The starting design is a 63-residue minibinder whose two helices lie against translation initiation factor 2 subunit beta from a Candidatus Woesearchaeota archaeon.

Starting design: NKKKIKKYIKLYNKISAGFEDFMKEVKKSGEEDPEARKDARKIYRAFKLLLFRLRRKIILLLQ

Target: MAFKHKYEDMLKKAYKQLPEVEATDSRFEIPKVHGRLQGNRTIITNFNQIASYLRRDESHFLKFMVRELATTCEVNNGAATFVGKHSPSVLNTKIEKYVKEFVLCKQCGKPDTELIVEKDDTFKRCEACGSKVSIRSIK

Both binder helices flank the target's N-terminal helix, with binder Ile15, Phe22 and Phe47 covering a hydrophobic strip formed by target Phe3, Tyr7, Met10, Leu11 and Ala14. The second binder helix also crosses charged loops bearing target Arg55, Asp112 and Glu127. Below, residues belong to the binder unless assigned to the target. All structures and outcomes are predictions, and none has been tested experimentally.

Variant 1, p.Arg55His/p.Leu60Phe, greatly improves the modelled interface. On the second helix, His55 keeps a hydrogen bond to the backbone of target Ser52 while removing a positive charge beside target Arg55. Phe60 reaches target Glu29 as well as Tyr53. Reduced repulsion and broader packing could each contribute, and both substitutions are carried forward.

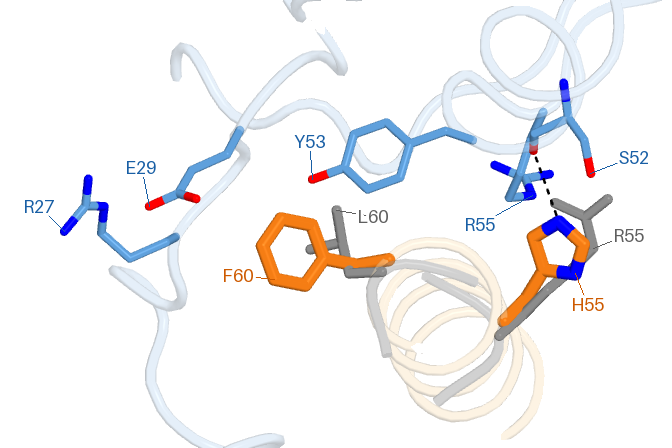
p.Arg55His/p.Leu60Phe near target Glu29, Ser52, Tyr53 and Arg55, with old side chains gray, new ones orange and target residues blue. Dashes in these pictures mark polar contacts in a single prediction; the description keeps to bonds found in a majority of the models.

Variant 2, p.Asp21Arg, leaves the modelled interface essentially unchanged and is not kept. This first-helix position loses its salt bridge to target Lys6 and hydrogen bond to target Tyr7. Glu25 takes over both, which probably compensates.

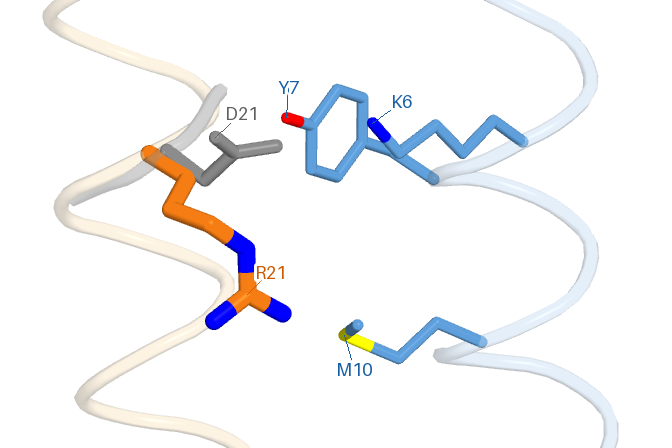
p.Asp21Arg beside target Lys6, Tyr7 and Met10.

With variant 3, p.Ala46Val/p.Arg56Gln, the modelled interface deteriorates sharply. Arg56 lies against target Phe28 and Tyr53 and pairs with target Asp112, whereas the shorter, neutral glutamine hardly reaches the surface. Val46 adds contact with target Leu11 and Tyr15. Losing the arginine is a plausible cause, although the two effects are not separated.

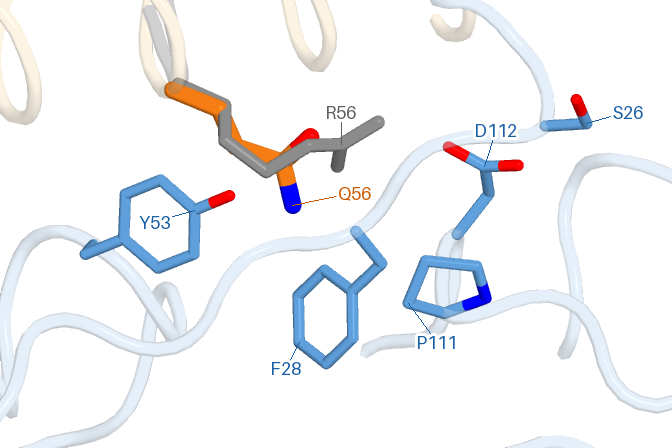
p.Arg56Gln among target Phe28, Tyr53, Pro111 and Asp112.

Variant 4, p.Phe22Leu/p.Phe52Glu, causes a large deterioration. Leu22 retains target Tyr7 but loses target Phe3. Glu52 gives up contact with target Glu127 and puts a negative charge next to target Asp112. Both lost aromatic packing and repulsion may matter.

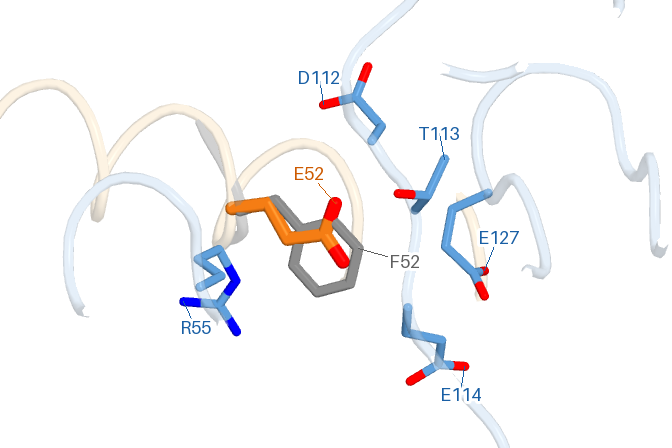
p.Phe52Glu facing target Arg55, Asp112 and Glu127.

In variant 5, p.Tyr8Ala/p.Phe52Arg, the modelled interface deteriorates markedly. Removing the first-helix tyrosine ring costs contact with target Leu18 and a hydrogen bond to target Glu20. Arg52 bonds to the backbone of target Asp112 and Thr113 but sits close to target Arg55. Either charge at position 52 thus meets a like charge.

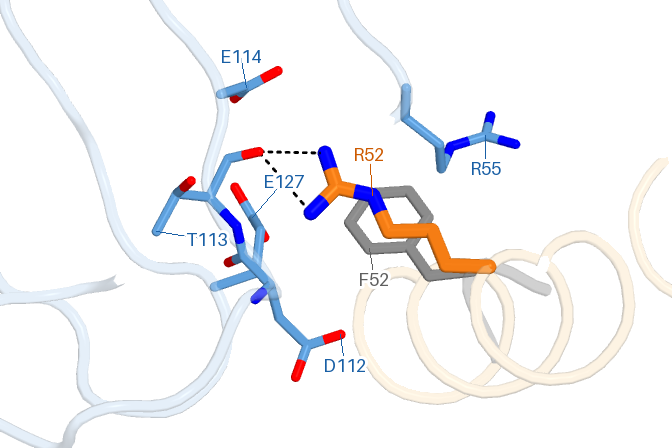
p.Phe52Arg near target Arg55, Asp112 and Thr113.

Variant 6, p.Phe52Met, improves the modelled interface and becomes the best design so far. Methionine keeps the ring's contacts with target Arg55, Asp112 and Glu127 and adds target Thr113. A flexible, uncharged chain seems to suit this patch of mixed charge. The gain comes even though Arg56 loses its salt bridge to target Asp112.

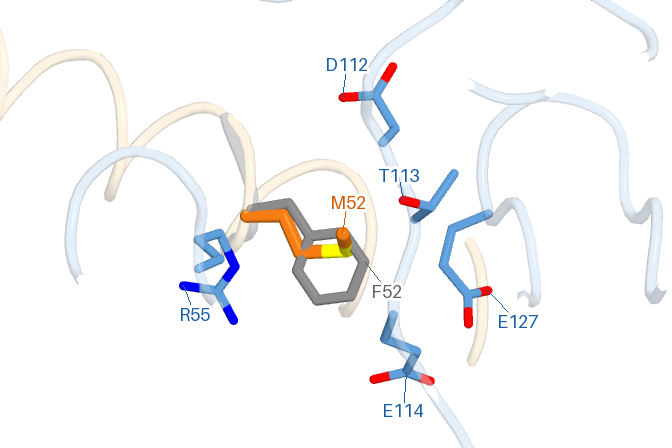
p.Phe52Met among target Arg55, Asp112, Thr113 and Glu127.

Variant 7, p.Arg45Tyr/p.Leu50Asn, makes the modelled interface deteriorate substantially. Tyr45 touches target Glu127 but lacks the arginine's salt bridge and backbone hydrogen bond to it. Asn50 gains a hydrogen bond to target Tyr15, yet a polar amide may replace leucine poorly against that ring.

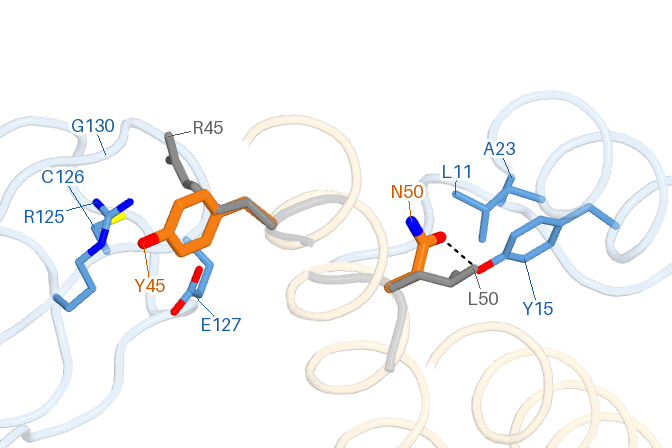
p.Arg45Tyr/p.Leu50Asn with target Leu11, Tyr15, Arg125 and Glu127.

For variant 8, p.Ile15Val/p.Ile43Tyr, the deterioration is large. Val15, one carbon shorter, loses target Met10 and only grazes target Ala14. Tyr43 keeps contact with target Lys4 and Glu8 and adds a hydrogen bond to the latter. Thinner cover of the hydrophobic strip, extra bulk at position 43, or both may be responsible.

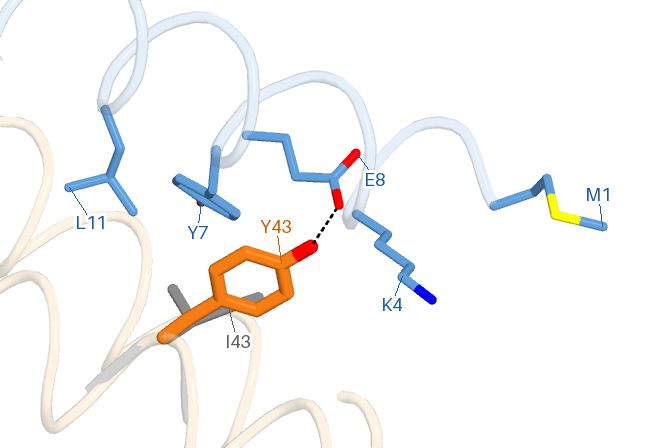
p.Ile43Tyr beside target Lys4, Tyr7 and Glu8.

With variant 9, p.Asp21Phe/p.Arg56Tyr, the modelled interface deteriorates severely. In the best design so far, Arg56 donates hydrogen bonds to the backbone of target Tyr53, Leu54 and Pro111. Tyrosine packs broadly and bonds to target Arg55, but of those backbone partners it retains only Pro111. Glu25 again takes over the bonds of Asp21, so position 56 is the likelier cause.

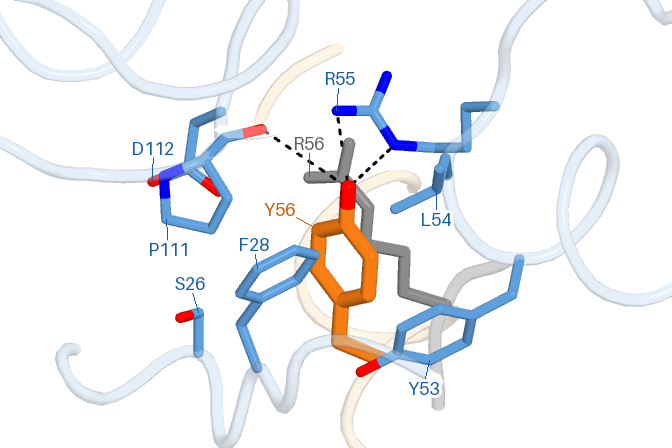
p.Arg56Tyr among target Phe28, Tyr53, Leu54, Arg55 and Pro111.

Variant 10, p.Lys7Asn/p.Ile43Val, leads the modelled interface to deteriorate. Asn7 loses the lysine's contact with target Leu18 and its hydrogen bond to the backbone of target Gln17. Val43 no longer rests firmly on target Lys4 and Glu8. Both replacements appear too short.

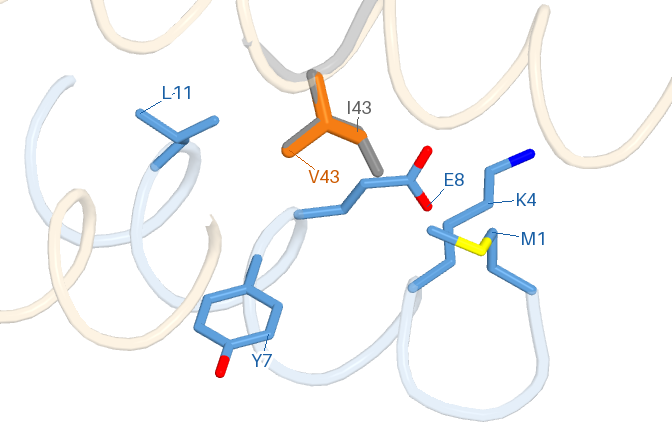
p.Ile43Val near target Lys4, Tyr7, Glu8 and Leu11.

Variant 11, p.Gly18Val/p.Ala36Phe, brings a steep deterioration. Val18 presses on target Tyr7 and Met10, which glycine only skims, and position 36 shifts from target Met1 to Phe3. Meanwhile, Leu11 loses target Ala14 and Ile15 loses target Met10, suggesting that added bulk unseats the first helix.

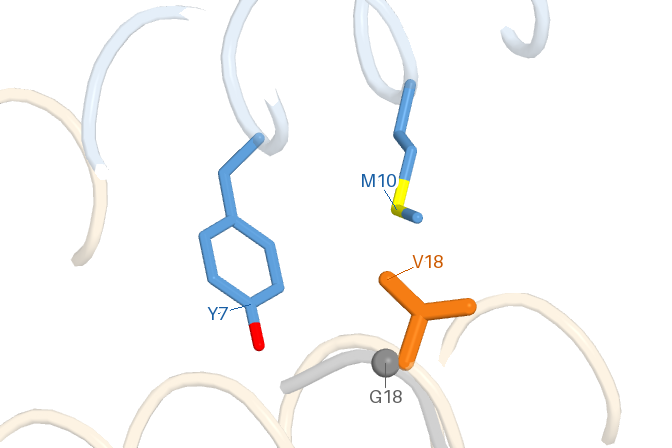
p.Gly18Val opposite target Tyr7 and Met10.

In variant 12, p.Ala36Glu/p.Ala40Tyr, the modelled interface holds about level, and neither substitution is kept. Both alanines touch target Met1. Glu36 instead forms a salt bridge with target Lys4, and Tyr40 lies against target Phe3 and Lys4. Asp21 loses its bonds to target Lys6 and Tyr7, perhaps offsetting these gains.

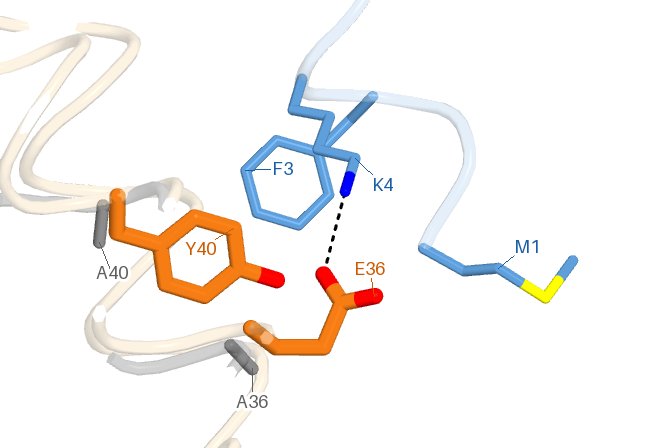
p.Ala36Glu/p.Ala40Tyr beside target Met1, Phe3 and Lys4.

Variant 13, p.Ile9Lys/p.Ser29Ala, makes no appreciable difference and is set aside. Position 9 has no persistent target contact with either side chain. Ala29 meets target Phe3 as serine does, so the hydroxyl appears dispensable.

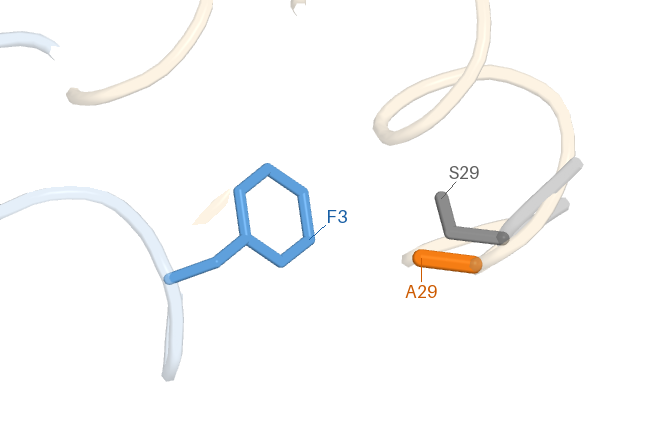
p.Ser29Ala next to target Phe3.

With variant 14, p.Phe47Gly, the modelled interface deteriorates greatly. The ring spans target Tyr7, Met10 and Leu11, and glycine leaves almost none of that contact. Lys14 and Ile15 make new contacts there without rescuing the design. This single substitution points to Phe47 as a hydrophobic anchor, although glycine may also weaken the helix.

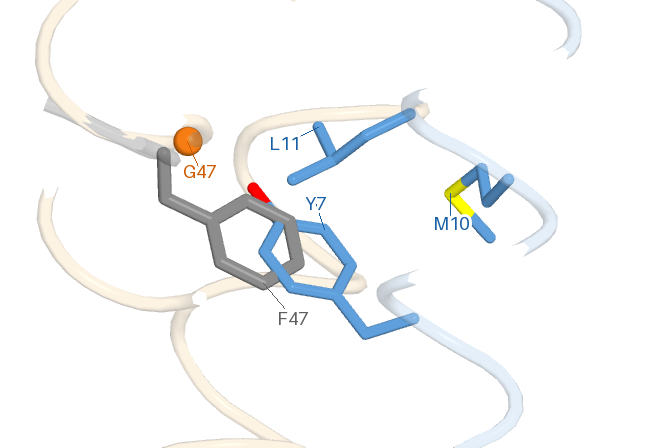
p.Phe47Gly facing target Tyr7, Met10 and Leu11.

Variant 15, p.Ala36Glu/p.Phe60Ala, roughly matches the best design so far and does not replace it. Glu36 keeps contact with target Met1, while Ala60 loses target Glu29 and scarcely reaches target Tyr53. The ring's apparent dispensability suggests that His55 matters more in variant 1.

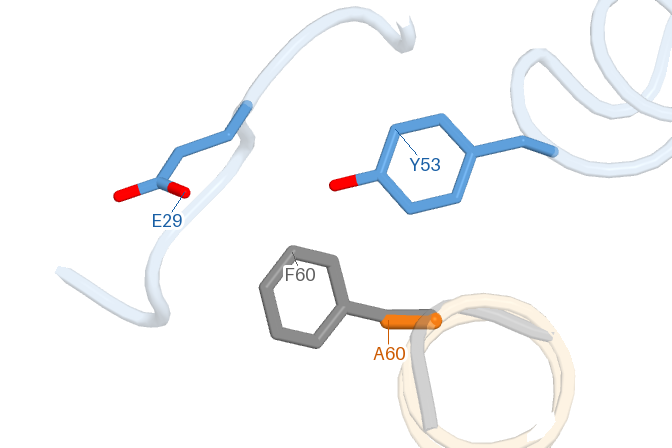
p.Phe60Ala near target Glu29 and Tyr53.

In variant 16, p.Ala46Met, the modelled interface deteriorates. Methionine contacts target Leu11 more fully than alanine does, while Leu49 loses target Glu127. These small changes do not clearly explain the result.

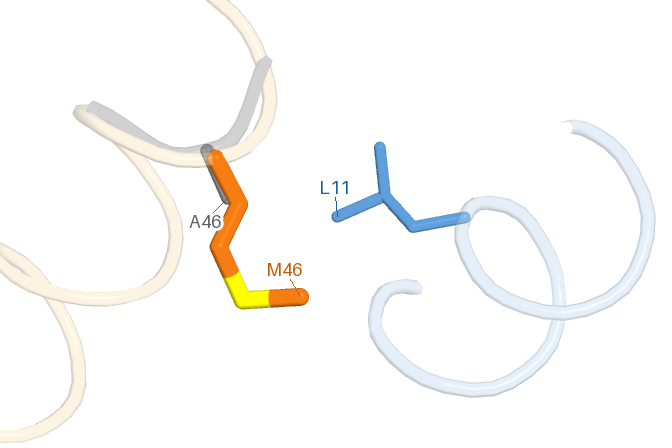
p.Ala46Met beside target Leu11.

Variant 17, p.Leu49Val/p.Lys57Leu, improves the modelled interface, and both substitutions are carried forward. Val49 meets target Asp112, Glu127 and Ala128 just as leucine does. Position 57 stays peripheral, brushing target Leu18, Pro19 and Glu22 instead of Glu20 and Val21. Elsewhere, Tyr8 gains target Pro19 and Arg53 gains target Ser26, but Arg45 loses its salt bridge. A subtle reseating is possible, though the contacts identify no clear cause.

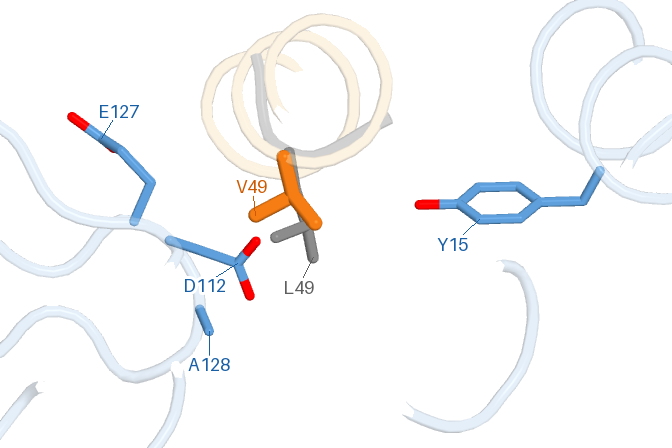
p.Leu49Val among target Tyr15, Asp112, Glu127 and Ala128.

Variant 18, p.Asp21Arg/p.Asp39Glu, leaves the modelled interface much as it is and is not retained. The longer Glu39 preserves the salt bridge to target Lys4 and adds packing against it. Arg21 largely withdraws from target Lys6 and Tyr7, and Glu25 once more supplies the missing bonds.

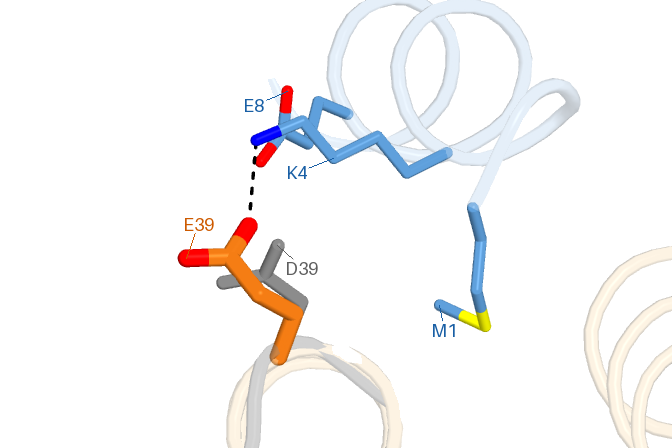
p.Asp39Glu near target Met1, Lys4 and Glu8.

The best design overall is variant 17, which carries p.Leu49Val/p.Phe52Met/p.Arg55His/p.Lys57Leu/p.Leu60Phe. Its interface is confidently predicted and greatly improved over that of the starting design.

Final design: NKKKIKKYIKLYNKISAGFEDFMKEVKKSGEEDPEARKDARKIYRAFKVLLMRLHRLIIFLLQ

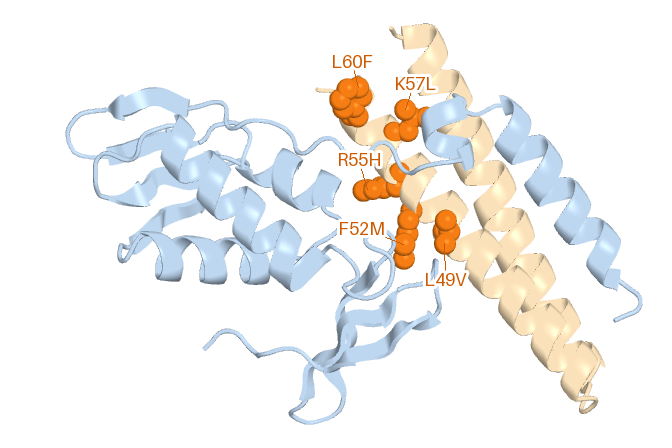
The final complex, with the target pale blue, the binder pale orange and side chains that differ from the start as orange spheres.

Along the target's N-terminal helix, the predictions favor closely fitted hydrophobic side chains. Phe47 has the most direct support, while paired substitutions argue more tentatively for keeping Tyr8, Ile15, Phe22, Ile43 and Leu50. Position 46, and possibly 18, is best left small. An acid at position 21 or 25 can serve target Lys6 and Tyr7, and positions 9, 29, 36, 39, 40 and 60 tolerate at least some change.

At the target's charged loops, the predictions favor flexible, uncharged methionine at position 52, probably histidine over arginine at 55, and arginine at 56 to reach the target backbone. They caution against either charge at position 52, against shortening the hydrophobic anchors, and against assuming that extra bulk or a new hydrogen bond improves the fit.